# Nanobody design against a Mucilaginibacter DUF1579 domain-containing protein

Target sequence: MIIKKKPKPNPELKKLDKLVGIWNVSGEVCGQVSYSWMEGGFFLVQYVDLEGAKGLEFIGYDEEKGVLRSHYFDDDGKVLEYTYKINETDHIVSIDMPGIKGDFNGKYSNNGNTISGNWHWKQNGEELGYKAIFTKVHLS

Starting nanobody: QLQLVESGGGLVQAGGSMRLSCAASGTIDKLIIGWHRQAPGKQRELVAKIGQRSTYYDDSVKGRFTISRDNTKNTVYLQMNSLKVEDTAVYYCAAGRYTGVQILYWGQGTQVTVSS

Co-folded model of the target and the binder:
């Protein structure tokens, strides 16, 4: 079977362009993350190097569900799924898997070079969370 | 399933010192491990936590408390110096990895009582 029409990345993926680059993470979680487009433009690749979290994440568009969805592969052999809601002011990440449910509610500031937000989840009826701040490297 | 057992609590006079231990039933190398405390009538609060490369302390204990880990013994310690009456609480060990959230395994707690 020969495909004559080259597929193109979903326009929703353009919302991820502002993430491209290297970010220092501070607050209750420390380390670095970076984002770059995989060749073809269908997946933004996030390299995660944080205390307590190391791995590689592929962020794409789920055509069936109509959402930005990712798969994260960690250094302990686990695979996790997240969804993203990105707009001009908001950076929202959600996980909803068996035994794991929570959200990161982040806001862009400093001309898009800072993301400040909180992870929030429940465990055994208790509300839990932590703050994280992402600061883009190579500002001039 | 990871189990955590705290020890080392008890009664101490203000200005004194105490060391808490948290023994884990499995490897802790990749975990973030913290000490939390809950005073009577108050909500549980994070006191200190330790990762592979960094530590975090609540401002109320910074300079007085030191968290450390011995991965070969699967144990985390909280050295508490210059204790105050307001440090009186049940101290809980908690551990987990980050997956965005942090699903915590909790110990049963150890009582620390600081008398004037």
């Amino acid at each position: 079977m020969i495909i004559k029409k080259k597929p193109k990345p979903n326009p929703e993926l353009k919302k991820l362009d502002k993430l491209v680059g290297i970010w220092n993470v501070s607050g209750e979680v420390c380390g670095q993350v970076s984002y770059s487009w995989m060749e073809g433009g269908f997946f933004l690749v996030q390299y995660v190097d944080l205390e307590g979290a190391k791995g590689l994440e592929f962020i794409g568009y789920d055509e069936e569900k109509g959402v930005l969805r990712s798969h994260y592969f960690d250094d302990d052999g686990k695979v996790l799924e997240y969804t993203y809601k990105i707009n001009e002011t908001d950076h929202i990440v959600s996980i909803d898997m068996p035994g794991i449910k929570g959200d990161f509610n982040g806001k862009y500031s400093n001309n898009g070079n800072t993301i400040s937000g909180n992870w929030h989840w429940k465990q055994n009826g208790e509300e839990l969370g932590y703050k994280a701040i992402f600061t883009k490297v190579h500002l001039s | 399933q990871l189990q955590l057992v705290e020890s080392g609590g008890g009664l101490v006079q203000a200005g004194g010192s105490m060391r808490l231990s948290c023994a884990a039933s499995g490897t802790i190398d990749k975990l973030i491990i913290g000490w939390h405390r809950q005073a009577p009538g108050k909500q549980r609060e994070l006191v200190a936590k330790i990762g592979q490369r960094s530590t975090y302390y609540d401002d109320s204990v910074k300079g007085r408390f030191t968290i450390s880990r011995d991965n070969t013994k699967n144990t985390v310690y909280l050295q508490m110096n210059s204790l105050k009456v307001e440090d009186t609480a049940v101290y809980y060990c908690a551990a987990g990895r980050y997956t965005g959230v942090q699903i915590l395994y909790w110990g049963q707690g150890t009582q620390v009582t600081v008398s004037s």

The site on the target combined acidic loop residues (E28, E51, D75, D76) with hydrophobic and aromatic strand residues, including L80, Y82, I100, W119, W121 and Y130. Numbering is sequential along each chain and follows no antibody scheme.

Each round tested a mutation on the baseline, the best design up to that point. All structures and binding effects were computed, and only experiments could confirm them.

## Round 1: R97->E

The binder's R97, in CDR3, formed salt bridges with target D75 and D76 and a hydrogen bond to the G52 backbone. With glutamate there, predicted binding was reduced. E97 paired with target K78 instead, and binder Y98 lost its backbone hydrogen bond to target G52. A negative charge probably suited this acidic loop poorly.

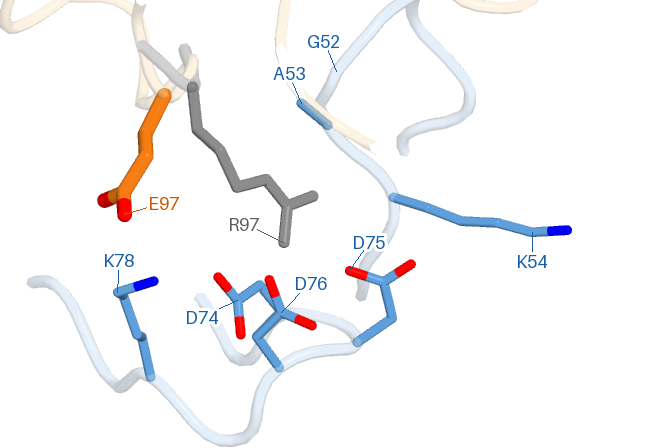
R97->E near target G52, D75, D76 and K78, with the old side chain gray, the new one orange and target residues blue. The close-ups each come from a single predicted structure, whose polar contacts are dashed; the text counts only contacts that most of the models share.

## Round 2: T99->N

Asparagine replaced CDR3 residue T99, which rested against target L80 and hydrogen-bonded through its backbone to Y82. The variant scored far below the baseline. N99 kept both contacts and added a hydrogen bond to target Y72, while binder K49 lost one to target E28. These changes did not readily explain so large a drop.

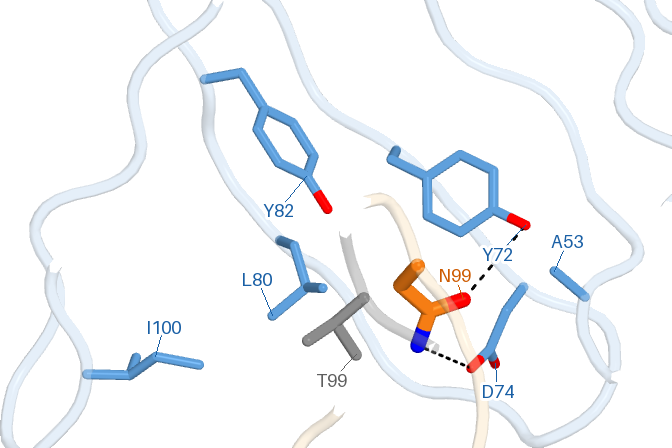
T99->N with target Y72, L80 and Y82.

## Round 3: V101->T

In CDR3, V101 lay against target G102, W119 and W121. Changing it to threonine made the nanobody far less likely to bind, by the model, and no reliable binding geometry emerged. Since the two side chains are similar in shape, the likely cost was placing a hydroxyl against the tryptophans.

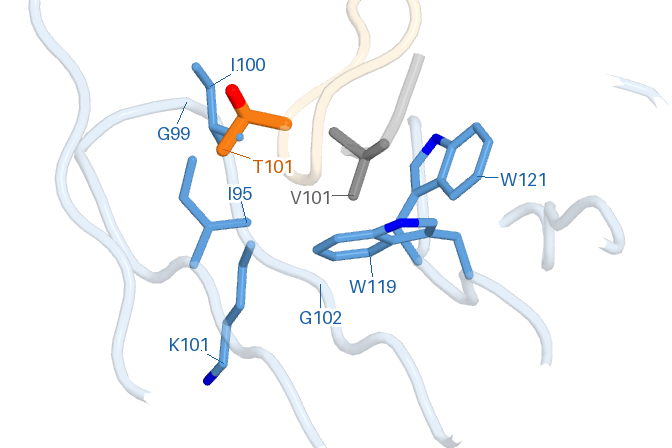
V101->T laid onto the baseline's pose, near target I100, W119 and W121.

## Round 4: Q102->R

The binder's Q102, also in CDR3, touched target W121 and made a backbone hydrogen bond to it. Predicted affinity was much lower with arginine. The complex could not be modelled with confidence, so the extra length and charge remained only possible causes.

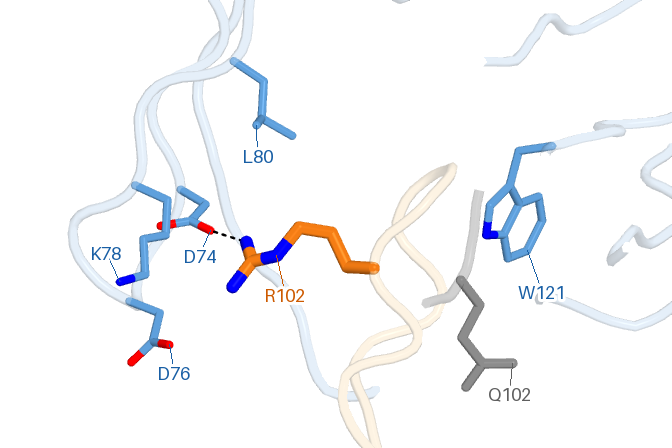
Q102->R with target D76, K78, L80 and W121.

## Round 5: T99->I

Binder T99, with its contacts to target L80 and Y82, was next changed to isoleucine. Predicted binding was essentially unchanged, and threonine stayed. I99 retained both contacts and also reached target I100. Threonine and isoleucine both branch at the beta carbon and asparagine does not, so shape may have mattered more than polarity. The binder's K49 hydrogen bond disappeared here too, making its loss an unlikely explanation for round 2.

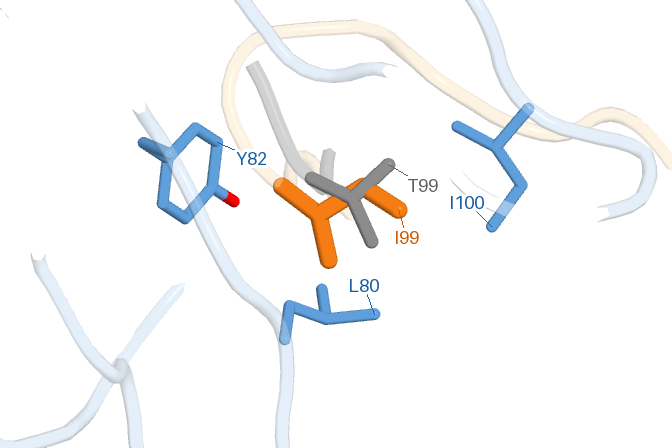
T99->I beside target L80, Y82 and I100.

## Round 6: G100->P

Proline took the place of CDR3 residue G100, whose backbone hydrogen-bonded to target Y130. Predicted binding was sharply reduced, and the nanobody's placement became uncertain. Proline lacks an amide hydrogen and restricts backbone angles, either of which could have disrupted this part of the loop.

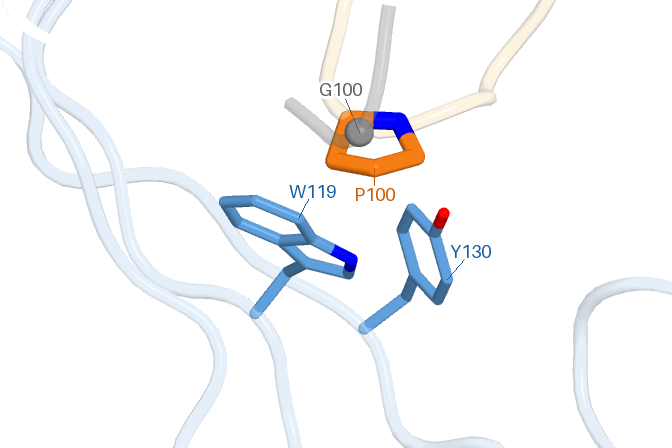
G100->P near target W119 and Y130.

## Round 7: V101->P

Proline was also tried at binder V101, which contacted target G102, W119 and W121. Predicted affinity was higher, and this variant became the baseline. P101 stayed against both tryptophans and gained target I95 and I100. Taken with the threonine result, this suggested a preference for a compact nonpolar residue, and the ring may also have steadied CDR3.

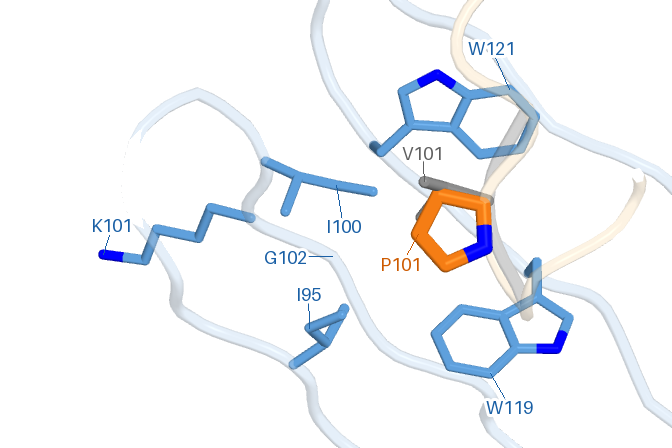
V101->P among target I95, I100, W119 and W121.

## Round 8: K30->Y

In the new baseline, CDR1 residue K30 lay against target G52 and formed a salt bridge with D75. Its tyrosine variant scored far below that design. Y30 only grazed target E51, G52 and A53, and several CDR3 packing contacts were lost. Removing a positive charge beside the acidic loop was a plausible cause.

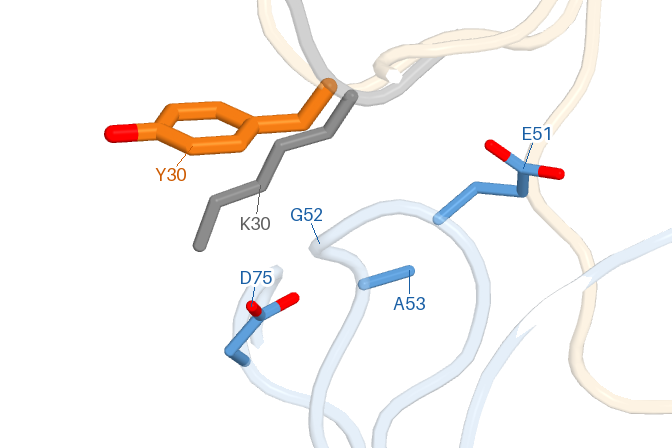
K30->Y with target E51, G52, A53 and D75.

## Round 9: Y98->M

The binder's Y98, in CDR3, contacted target V29, L50, E51 and Y130 and hydrogen-bonded to the E28 backbone. Methionine left predicted affinity about the same and was not kept. M98 touched target V29, G52 and Y130 and made a backbone hydrogen bond with G52, while binder K49 lost its salt bridge to target E28. The aromatic ring appeared dispensable if another hydrophobic group took its place.

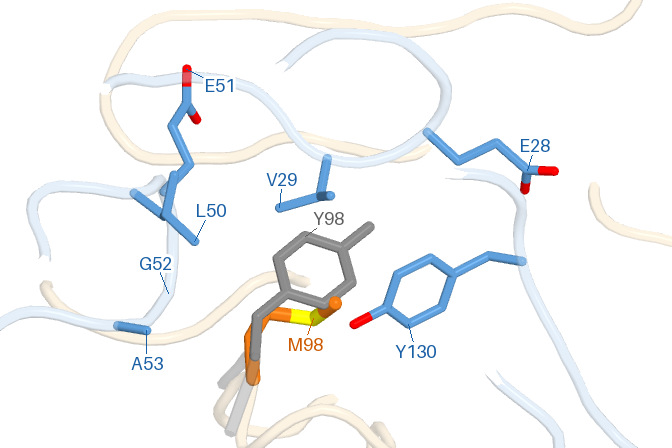
Y98->M near target E28, V29, G52 and Y130.

## Round 10: G51->K

CDR2 residue G51, in only marginal contact with target E51, was changed to lysine. By the model, the result was much less likely to bind, and it had no dependable docked structure. Despite the nearby acidic residues, there may have been no room for a long side chain, or the loop may have needed glycine's flexibility.

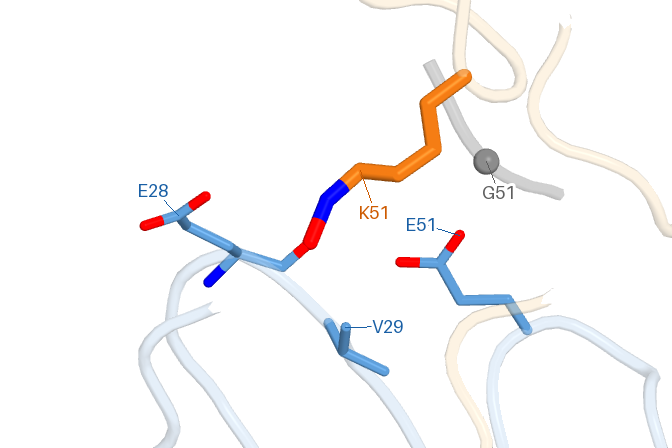
G51->K beside target E28, V29 and E51.

## Round 11: I32->V

Valine shortened CDR1 residue I32, which leaned on target E51. Predicted binding improved, and V32 joined P101 in the baseline. The E51 contact persisted, binder T99 gained a contact with target Y72, and binder Y98 lost its hydrogen bond to target E28. The smaller residue may have let the loops settle differently, but the contacts offered no clear reason.

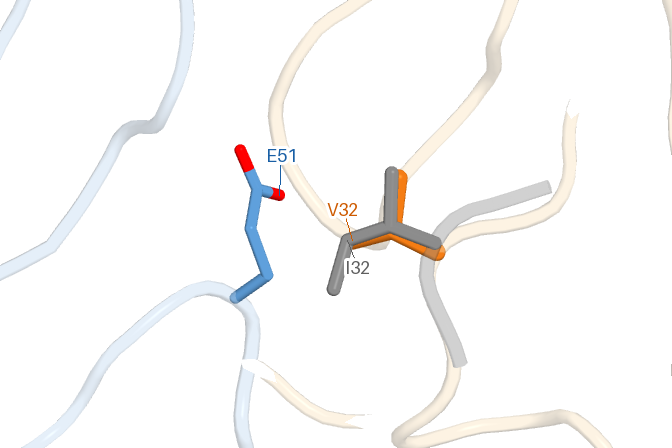
I32->V next to target E51.

## Round 12: Y98->L

Binder Y98 now sat against target V29, L50 and Y130. The leucine variant scored above the baseline and was carried forward. L98 held those contacts and added target E51. With methionine roughly matching tyrosine earlier, leucine's compact, branched shape probably fitted this patch better than either.

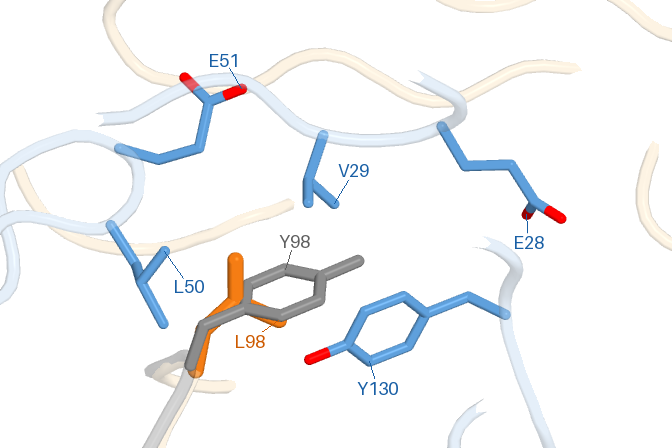
Y98->L among target V29, L50, E51 and Y130.

## Round 13: R97->K

Lysine replaced binder R97, which by now touched target A53 and D76 and formed salt bridges with D74 and D75. Predicted affinity was far lower. K97 paired with target D74, D75 and D76, but in CDR1, K30 lost its contacts with target G52 and D75, and V32 lost target E51. Positive charge alone seemed insufficient, perhaps because lysine engaged the aspartates in a way that displaced CDR1.

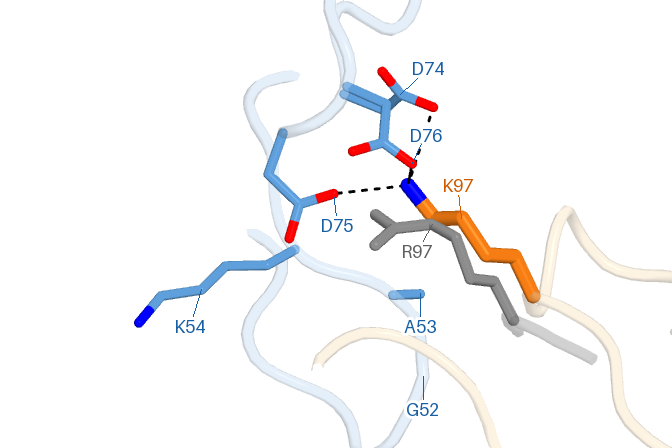
R97->K with target G52, D74, D75 and D76.

## Round 14: R97->I

The same arginine, bridging to target D74 and D75, was changed to isoleucine. This reduced predicted binding, though less than lysine had. I97 made only glancing contact with target A53 and D76, while binder K30 gained a salt bridge to D76. Losing arginine's charge pairs was the likely cost, possibly cushioned by CDR1 staying engaged.

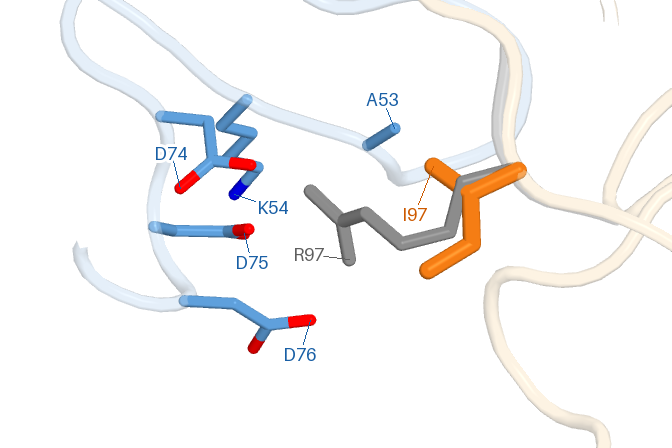
R97->I near target A53, D74, D75 and D76.

## Round 15: L104->H

CDR3 residue L104 rested on target L128 and made a backbone hydrogen bond to Q123. With histidine, the design scored far below the baseline. H104 kept the hydrogen bond but traded target L128 for W121, and binder L98, T99 and Q102 each lost packing. The more polar ring may have shifted CDR3 out of its fit.

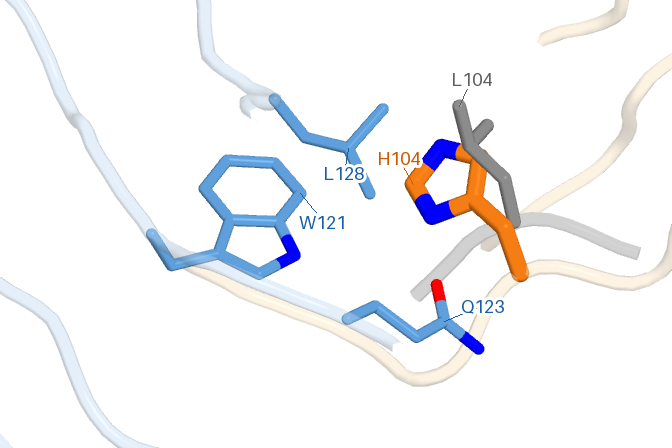
L104->H beside target W121, Q123 and L128.

## The resulting design: I32->V + Y98->L + V101->P

The best design carried I32->V + Y98->L + V101->P. Its predicted affinity was far higher than that of the starting nanobody, and its interface was modelled with confidence.

Final sequence: QLQLVESGGGLVQAGGSMRLSCAASGTIDKLVIGWHRQAPGKQRELVAKIGQRSTYYDDSVKGRFTISRDNTKNTVYLQMNSLKVEDTAVYYCAAGRLTGPQILYWGQGTQVTVSS

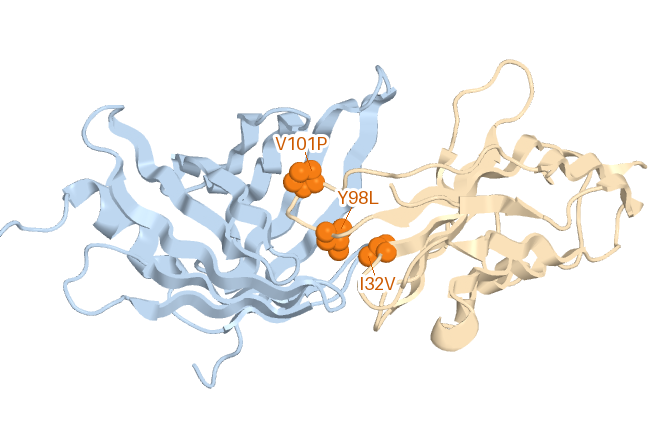
The whole complex, with the target pale blue, the binder pale orange and the side chains of I32->V + Y98->L + V101->P as orange spheres.

## What this target wants from a binder

The predictions favored an interface carried mainly by CDR3, with compact nonpolar side chains on the target's hydrophobic surface. Binder L98 met target V29, L50 and Y130, binder P101 met target I100, W119 and W121, and binder L104 met target L128. Backbone hydrogen bonds from binder T99, G100, Q102 and L104 ran alongside this packing. Position 99 accepted either threonine or isoleucine, while G100 and Q102 each outscored the single alternative tried.

At the target's D74 to D76 patch, the predictions favored lysine at binder position 30 and specifically arginine at 97. Near target E51, they favored the smaller options, binder V32 and G51. Binder R44, K49 and R53 formed further salt bridges with target E126, E28 and D49, respectively, but were never varied.

The modelled results argued against removing the binder's positive charges at 30 and 97, putting polar residues at 101 or 104, or adding long cationic side chains at 51 or 102. Asparagine at 99 and proline at 100 were also disfavored, even though proline was the preferred residue just one position later.